Recognition of a bacterial NIF3 protein by a nanobody

The surface covered by the nanobody lay on NIF3, the bacterial NGG1p interacting factor, and took in a helix, a loop, and strands from both ends of the chain. It mixed hydrophobic side chains with charged ones and exposed backbone groups. Every structure and binding outcome described here came from a model, and none from measurement.

Target sequence: MFVICFYVPKAKSAQVKEAMFQAGAGQIGLYSHCAFEVQGVGQFKPLTGSMPAIGQIDSLEYVEEVKVEMACQSEKIHEVISAMKAAHPYEEVAFHIIRSVDLSED

Starting nanobody sequence: QVKLQQSGGGLVQPGGSLRLSCAASESISDDDLLGWYRQAPGNQRELVATILFGIDTDYADSVKGRFTISRDNAKNTVYLQMNNLEPGDTAVYYCNLFPIYHPDPDLSYWGQGTQVTVSS

Predicted structure:
Amino acid sequence: MFVICFYVPKAKSAQVKEAMFQAGAGQIGLYSHCAFEVQGVGQFKPLTGSMPAIGQIDSLEYVEEVKVEMACQSEKIHEVISAMKAAHPYEEVAFHIIRSVDLSED
Amino acid sequence: QVKLQQSGGGLVQPGGSLRLSCAASESISDDDLLGWYRQAPGNQRELVATILFGIDTDYADSVKGRFTISRDNAKNTVYLQMNNLEPGDTAVYYCNLFPIYHPDPDLSYWGQGTQVTVSS
Repeated sequence: MFVICFYVPKAKSAQVKEAMFQAGAGQIGLYSHCAFEVQGVGQFKPLTGSMPAIGQIDSLEYVEEVKVEMACQSEKIHEVISAMKAAHPYEEVAFHIIRSVDLSED
Repeated sequence: QVKLQQSGGGLVQPGGSLRLSCAASESISDDDLLGWYRQAPGNQRELVATILFGIDTDYADSVKGRFTISRDNAKNTVYLQMNNLEPGDTAVYYCNLFPIYHPDPDLSYWGQGTQVTVSS
């Protein structure tokens, strides 16, 4: 099982989560739509050659966003990641996939 | 563009074994999701096996204990070892490479397909 961690503007979090739920993420036992999110501040500095929608080249920028975590079964990972990218407001999605060890499975 | 070249299919008797190979034209990242799918006539393509991070394997229930997915990074190749074959395993088998961190949500690469036929 995997945990998907992604970063998104708060106003767009619900649409991305829903797309991932419909693809099969966030199913834990008899509970669907399982997710955790935390508000935070992302930062980045656009480099020469970028076309930033926010900020200026070589200037450090800060953005309010949420970090979202969802569980995802291995068999669903392709569909869930594809759905996340398609629904996400940014072309370049910041995310990570973390392996979760399930000690109840032998 | 990544090209996937498949080999290793054919005709086999029930209970027999085959090993499918899928060679990539470029290095396979540990972050690539590699999979085998199959499609029998009149059916939709179905997932058979996947491997992620080089070690995380998953299998369709119908093939668990009989099929094994593996990869050889030095050869940029993914394999499907198919043991104790049954007539229900008859299909065209496709390998797939999905680059998880690529921004295009629809980008993946498919092999050309390999026929596996299990008949007495």

Residues are numbered sequentially along each chain, without an antibody numbering scheme. The nanobody's CDR1 and CDR3 loops met the target's helix around His78, CDR3 also reached the strand at Phe95, and CDR2 covered the target's Phe2 and Arg99. All mutations were in the nanobody. Each mutant was made from the working design, the best obtained up to that point, and compared with it.

Mutant 1. Asp58→Gln, Phe98→Tyr and Pro105→Glu were made together. Asp58, in CDR2, had touched the target's Ser74 and hydrogen-bonded to the Glu75 backbone, close to a like charge. In CDR3, Phe98 had rested on the target's His78 and Ile81, and Pro105 on Lys85 and Ala86, with a backbone hydrogen bond to Ser82. Predicted affinity fell sharply, and no reliable complex emerged. Added polarity at two packing sites may have outweighed any relief of charge repulsion.

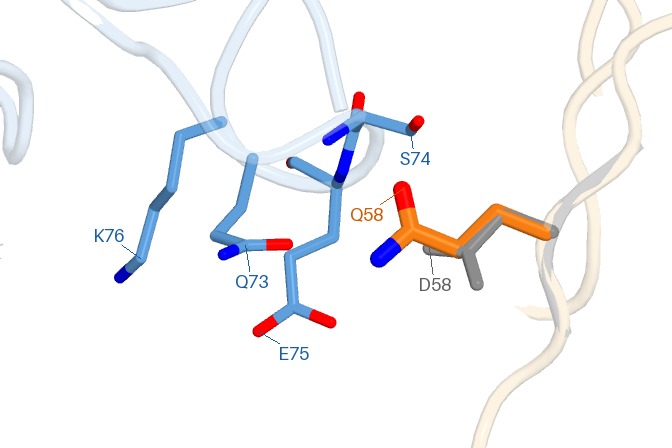
Asp58→Gln near the target's Ser74 and Glu75, overlaid on the working design's pose, with the old side chain gray, the new one orange and target residues blue. The close-ups each come from a single predicted structure, whose polar contacts are dashed; the text counts only contacts that most of the models share.

Mutant 2. Asp56→Pro replaced a CDR2 residue that lay against the target's Phe2 and formed a salt bridge with Arg99, while Asp104→Ser replaced a CDR3 residue that only grazed Lys85. The mutant was expected to be a far weaker binder, and its placement was uncertain. Proline may have distorted CDR2, although the pair also removed two negative charges near basic target residues.

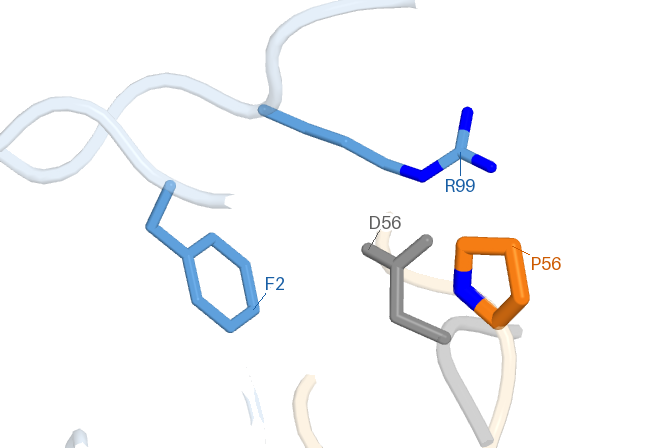
Asp56→Pro beside the target's Phe2 and Arg99.

Mutant 3. Asp56→Tyr changed the same salt-bridging residue. It was paired with Tyr101→Arg in CDR3, where tyrosine had packed against the target's Phe95 and hydrogen-bonded to the Ile97 backbone. Predicted binding was essentially unchanged, and the starting design was retained. Tyr56 lay against Arg99, Arg101 both touched Phe95 and bonded to its backbone, and the nanobody's Phe53 lost contact with Phe2. The salt bridge therefore seemed replaceable, at least in this combination.

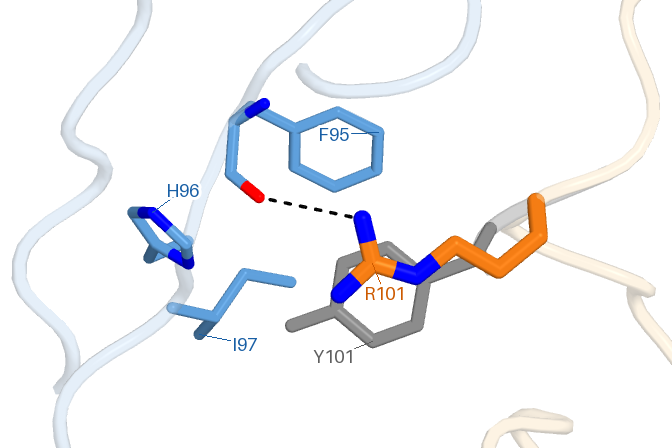
Tyr101→Arg with the target's Phe95, His96 and Ile97.

Mutant 4. Phe98→Lys and Tyr101→Phe altered the aromatic residues facing the target's helix and its Phe95, respectively. The pair was predicted to be very harmful, and the model found no dependable binding position. Lysine put a charge where a ring had covered the target's Ile81, a plausible cost, but the loss of the tyrosine hydroxyl could also have contributed.

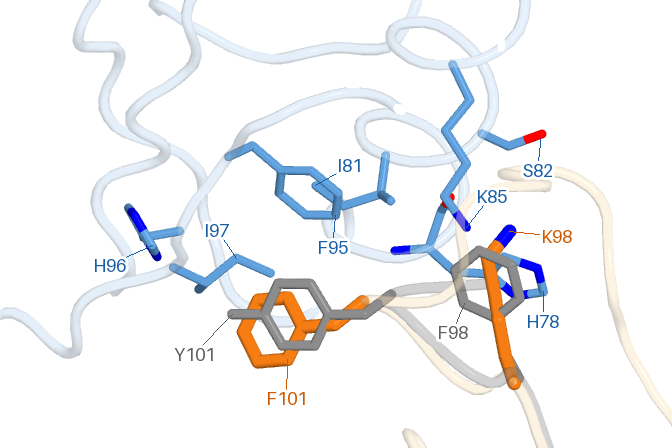
Tyr101→Phe and Phe98→Lys overlaid on the working design's pose, near the target's His78, Ile81 and Phe95.

Mutant 5. Tyr101→Arg, opposite the target's Phe95, was combined with Pro105→Asp, opposite Lys85 and Ala86. Predicted binding was greatly reduced, with no well-defined complex. Because arginine had been tolerated in mutant 3, suspicion fell on Asp105, which lacked both the nonpolar ring of proline and its restraint on the loop.

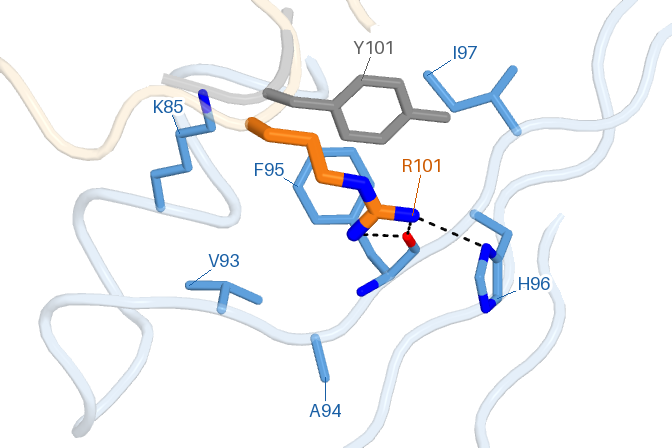
Tyr101→Arg beside the target's strand around Phe95 and Ile97.

Mutant 6. Leu52→Asn, Phe98→Leu and Ile100→Glu changed three hydrophobic residues. Leu52, in CDR2, had touched the target's Phe2, and Phe98 its helix. Ile100, in CDR3, had covered Phe95 and Ile97 while its backbone bonded to Lys85. A large fall in predicted affinity followed, and the docking became unreliable. Setting an amide and a carboxylate against nonpolar surface probably cost hydration without replacing the lost packing.

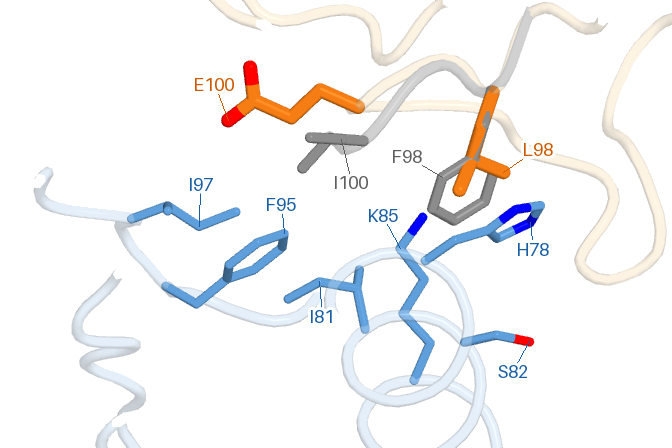
Ile100→Glu and Phe98→Leu overlaid on the working design's pose, near the target's Ile81, Phe95 and Ile97.

Mutant 7. Tyr101→Met removed the ring next to the target's Phe95, and Pro103→Lys replaced a CDR3 proline lying against Glu91 and Glu92. This mutant was expected to be a weaker binder and could not be placed with confidence. Lysine might have complemented the glutamates, but a more flexible loop or the loss of tyrosine's hydrogen bond may have mattered more.

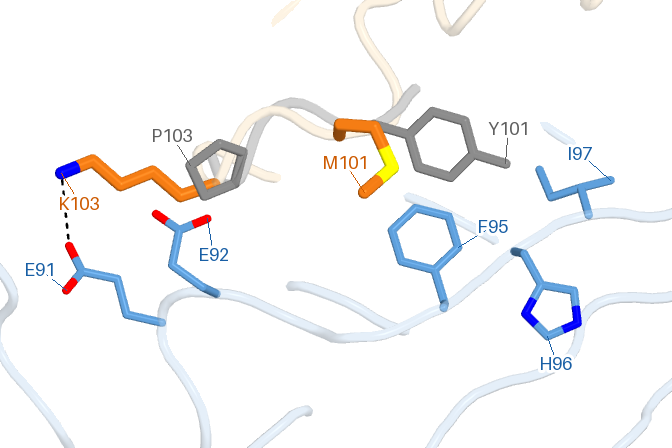
Tyr101→Met and Pro103→Lys with the target's Glu91, Glu92 and Phe95.

Mutant 8. Leu33→Tyr, Asp56→Tyr and Pro103→Tyr introduced a ring into each CDR. Leu33 had packed against the target's Ile77 and His78, Asp56 against Phe2 and Arg99, and Pro103 against the two glutamates. The combination was predicted to be severely harmful, leaving no credible pose. Given the earlier tolerance of Tyr56, crowding at position 33 or a reshaped loop at 103 seemed likelier causes.

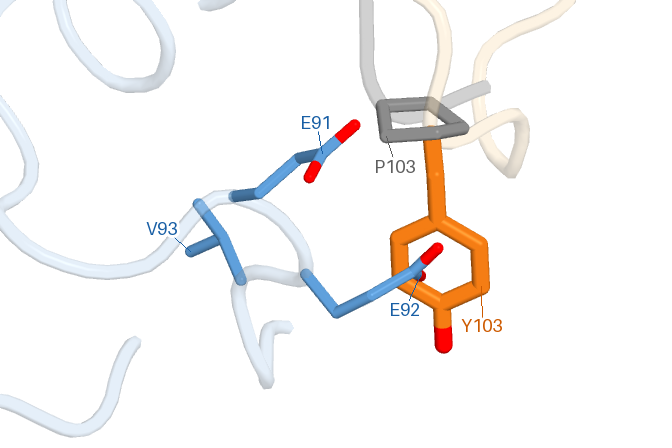
Pro103→Tyr overlaid on the working design's pose, by the target's Glu91, Glu92 and Val93.

Mutant 9. Phe98→Thr shortened the side chain on the target's His78 and Ile81, and Pro103→Leu changed the one at Glu91 and Glu92. Predicted affinity dropped steeply, and the complex was again poorly defined. Threonine was probably too small to cover the helix as phenylalanine had, though its effect could not be separated from the loss of proline.

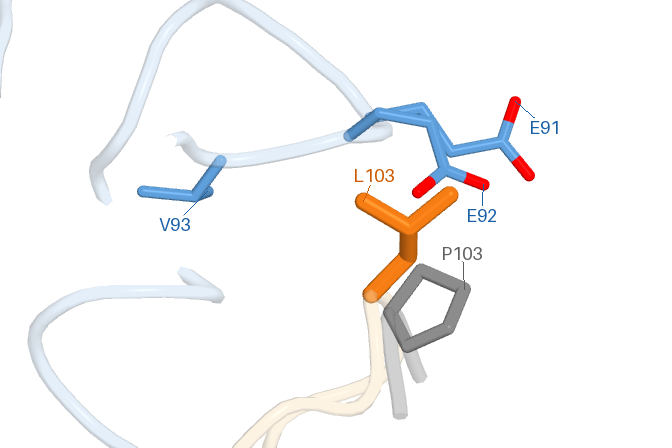
Pro103→Leu overlaid on the working design's pose, next to the target's Glu91, Glu92 and Val93.

Mutant 10. Ile100→Val, His102→Trp and Pro105→Ser all fell in CDR3. The backbones of Ile100 and His102 had bonded to the target's Lys85, with Ile100 also covering Phe95 and Ile97 and Pro105 resting on the helix. Predicted binding was much reduced, and no trustworthy pose was obtained. Less nonpolar contact and a looser loop were possible causes, as was the bulk of tryptophan.

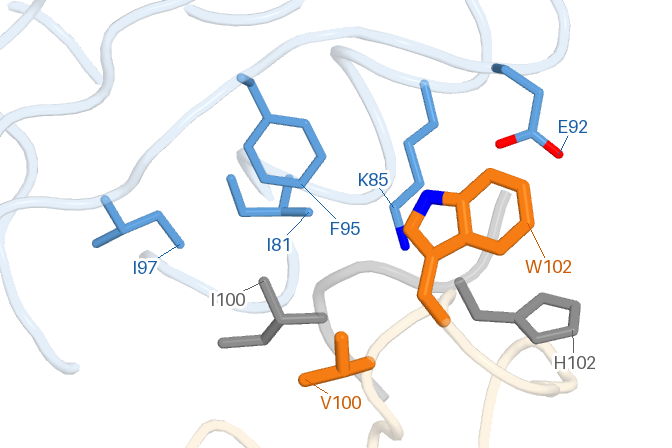
Ile100→Val and His102→Trp overlaid on the working design's pose, near the target's Lys85, Phe95 and Ile97.

Mutant 11. His102→Ser and Asp104→Lys changed two neighbors of the target's Lys85, and Leu107→Pro changed a CDR3 residue with no persistent target contact. The three were predicted to be harmful, and the binding position was uncertain. The new lysine may have been repelled by Lys85, or the extra proline may have bent the loop.

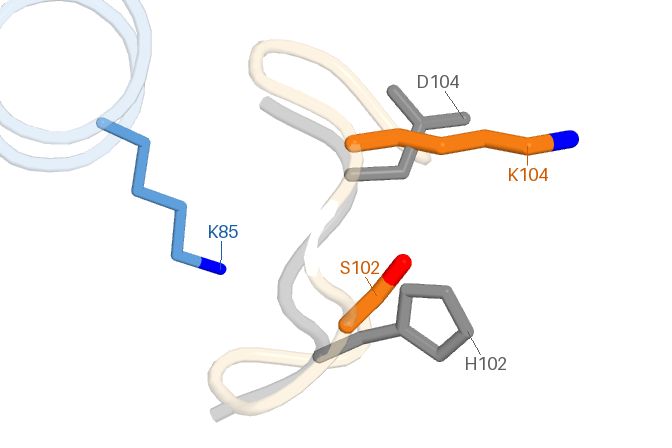
His102→Ser and Asp104→Lys beside the target's Lys85.

Mutant 12. Leu33→Met, Leu52→Ile and Phe53→Tyr were made together. Leu33 had touched the target's Ile77 and His78, Leu52 its Phe2, and Phe53, also in CDR2, both Phe2 and Ile97. Predicted affinity rose, and this became the working design. Met33 kept Ile77, Ile52 reached Ile97 as well as Phe2, and Tyr53 packed against Ile97 and hydrogen-bonded to its backbone. The nanobody's framework Leu47 now met Ser74, Thr50 met Phe2, and the Thr57 backbone bonded to Arg99. Asp56 lost its salt bridge and its Phe2 contact, while Asp58 no longer lay near the charge of Glu75. CDR2 seemed to have settled into a better fit, for which no single mutation could be credited.

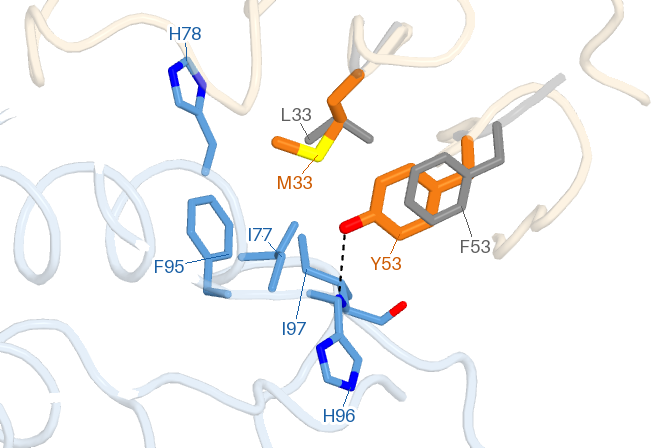
Phe53→Tyr and Leu33→Met with the target's Ile77, His78 and Ile97, the earlier nanobody overlaid on the mutant's pose.

Mutant 13. Phe98→Trp enlarged the ring on the target's His78 and Ile81. Tyr101→Ile replaced a residue that now both packed against Phe95 and bonded to its backbone. The mutant was expected to be a much weaker binder, and the model could not place it reliably. Tryptophan may have overfilled the site, while isoleucine offered no side-chain hydrogen bond.

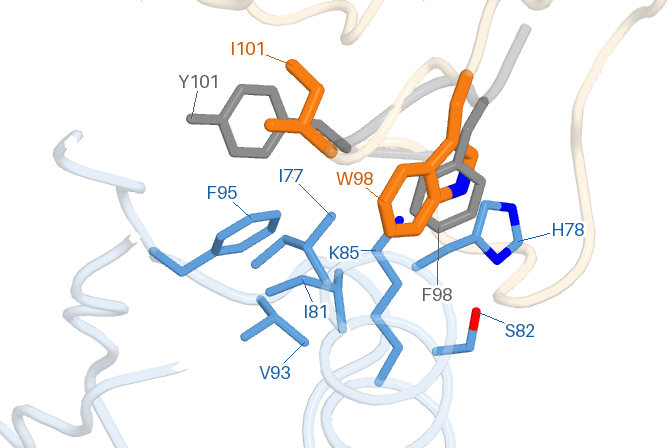
Phe98→Trp and Tyr101→Ile near the target's His78, Ile81 and Phe95.

Mutant 14. Ile55→Val trimmed a CDR2 residue with no lasting target contact, and His102→Asp changed one whose backbone bonded to the target's Lys85. Predicted binding was improved, and both mutations were carried forward. Val55 stayed clear of the target and Asp102 kept the same bond, so the contacts did not explain the gain. General attraction between aspartate and lysine was one possibility.

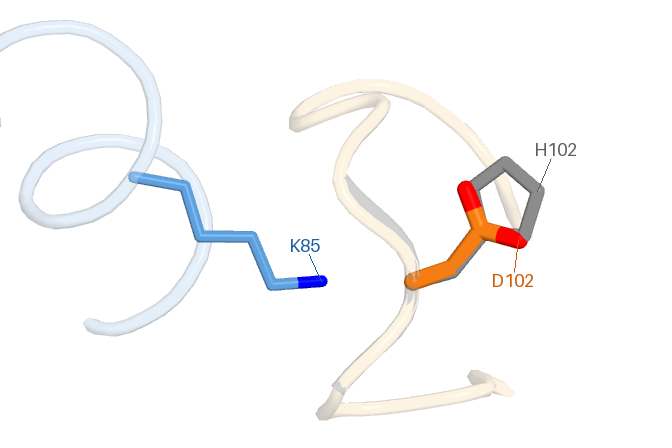
His102→Asp beside the target's Lys85.

Mutant 15. Thr50→Ile changed a CDR2 residue lying on the target's Phe2. Ile100→Leu changed one that bonded to Lys85 through its backbone and, in the working design, packed only against Phe95. The pair was predicted to be very helpful and entered the working design. Ile50 remained on Phe2, while Leu100 kept both contacts and also reached Ile97. Exchanging a hydroxyl for hydrocarbon and shifting a branch point probably improved coverage of the hydrophobic strands, in unknown proportions.

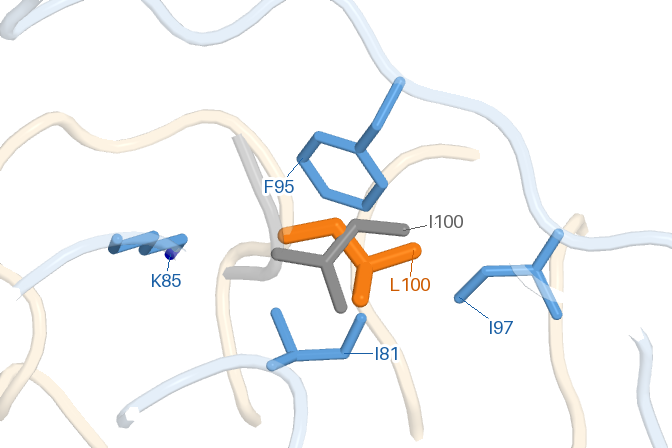
Ile100→Leu among the target's Ile81, Lys85, Phe95 and Ile97.

Mutant 16. Phe98→Ser removed the ring from the target's His78 and Ile81, and Asp102→Leu removed the charge near Lys85. Predicted affinity fell a long way. Ser98 hydrogen-bonded to His78 but left Ile81, and Leu102 preserved the backbone bond. The nanobody's Pro105 and Asp106 gained contacts with Ser82. These additions apparently could not make up for the lost aromatic packing, the lost charge, or both.

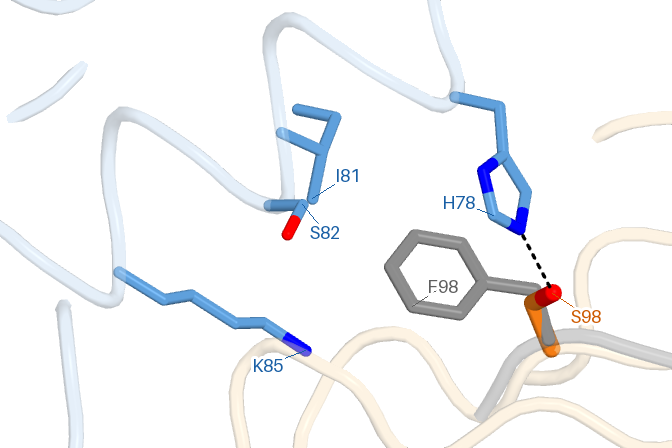
Phe98→Ser facing the target's His78 and Ile81.

Mutant 17. Ile52→Phe, Tyr53→Asn and Pro105→Gln were combined. Ile52 had covered the target's Phe2 and Ile97, Tyr53 had packed against and hydrogen-bonded to both His96 and Ile97, and Pro105 had rested on Lys85 and Ala86. The result was expected to be a far weaker binder. Phe52 additionally reached Arg99, but Asn53 merely brushed Ile97, and Gln105 lost Lys85 while keeping Ala86 and the bond to Ser82. At the target's His78, the nanobody's Tyr37 gained contact as Met33 and Ser108 lost it. Losing the tyrosine's hold on the strand was a likely contributor.

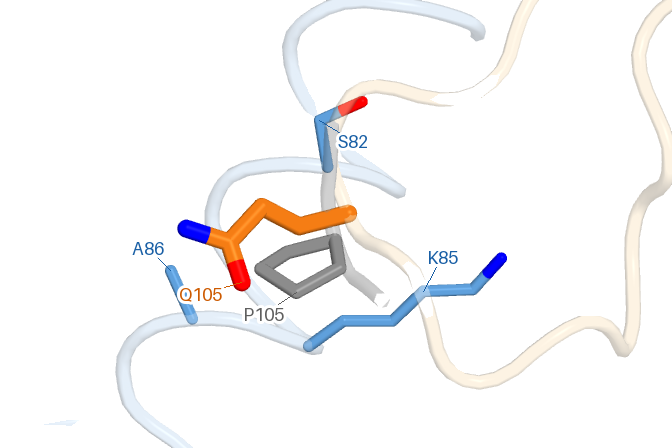
Pro105→Gln with the target's Ser82, Lys85 and Ala86.

Mutant 18. Asp58→Thr replaced a residue that by now touched the target's Phe2 and Ser74 and hydrogen-bonded to Ser74 and the Met1 backbone. Phe98→Leu accompanied it, opposite His78 and Ile81. Predicted binding was reduced. Thr58 made only glancing contacts, Leu98 held His78 alone, and the nanobody's Asp56 left Arg99. Its Met33 reached Ile81 and its Asn96 bonded to His78, but these seemed incomplete compensation for the lost bonds and ring.

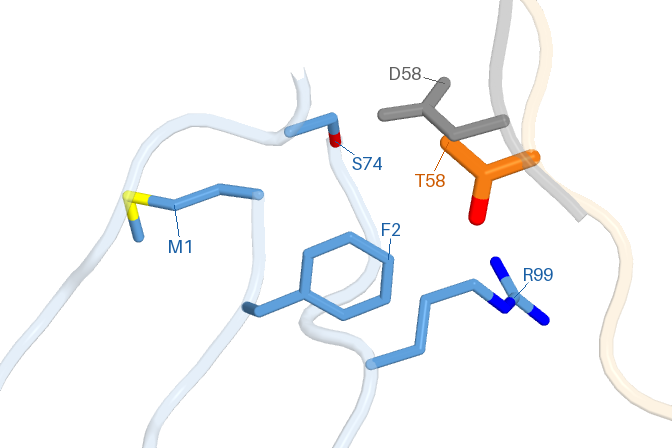
Asp58→Thr near the target's Met1, Phe2, Ser74 and Arg99.

Mutant 19. Asp56→Gly removed a side chain lying against the target's Arg99, and Pro105→Leu replaced the proline on Lys85 and Ala86. The mutations were predicted to be strongly harmful. Gly56 scarcely reached Arg99, and Leu105 kept the packing but not the backbone bond to Ser82. The nanobody's Val55 moved onto the target's Phe2, Ile97 and Ile98, while Tyr53 lost its hold on Ile97. Both loops may have become too free to keep their earlier arrangement.

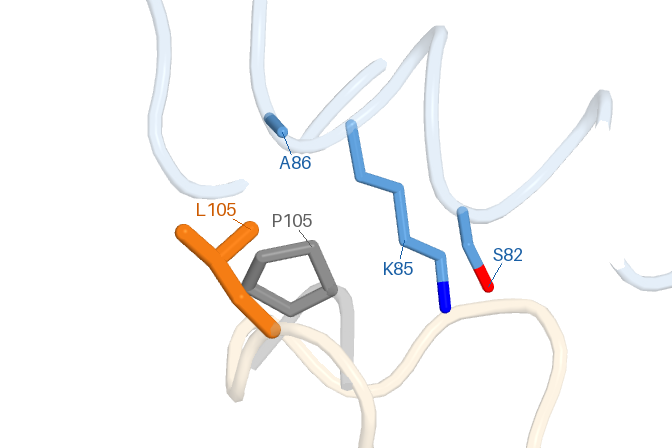
Pro105→Leu with the target's Ser82, Lys85 and Ala86.

Mutant 15 was the best design overall. It carried Leu33→Met, Thr50→Ile, Leu52→Ile, Phe53→Tyr, Ile55→Val, Ile100→Leu and His102→Asp. It was expected to be a far stronger binder than the starting nanobody, and its interface was modelled with confidence.

Final nanobody sequence: QVKLQQSGGGLVQPGGSLRLSCAASESISDDDMLGWYRQAPGNQRELVAIIIYGVDTDYADSVKGRFTISRDNAKNTVYLQMNNLEPGDTAVYYCNLFPLYDPDPDLSYWGQGTQVTVSS

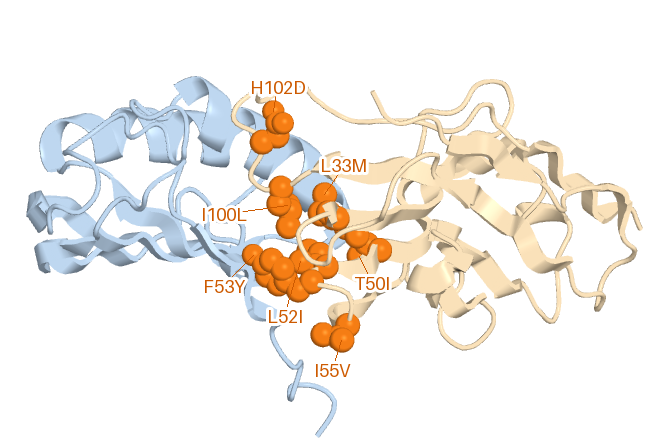
The final complex, with the target pale blue, the nanobody pale orange, and side chains that differ from the start as orange spheres.

The predictions favored hydrophobic coverage of the target's Phe2, Phe95 and Ile97, supplied by the nanobody's Ile50, Ile52 and Leu100. Along the strand they favored side chains that could both pack and hydrogen-bond, as Tyr53 and Tyr101 did. On the helix, the target's Ile77, His78 and Ile81 suited a flexible methionine at 33 and phenylalanine at 98. Around these, the nanobody's Asp58 bonded to Met1 and Ser74, and the CDR3 backbone bonded to Lys85, with aspartate at 102 compatible and perhaps helpful. A salt bridge to the target's Arg99 appeared unnecessary.

The predictions disfavored polar or charged replacements at the nanobody's hydrophobic contacts, and proline or glycine at 56. Every mutant that replaced Phe98, Pro103 or Pro105 was also predicted to bind more weakly. Since each carried other mutations, that pattern argued for keeping the phenylalanine and both prolines without establishing the worth of any one alone.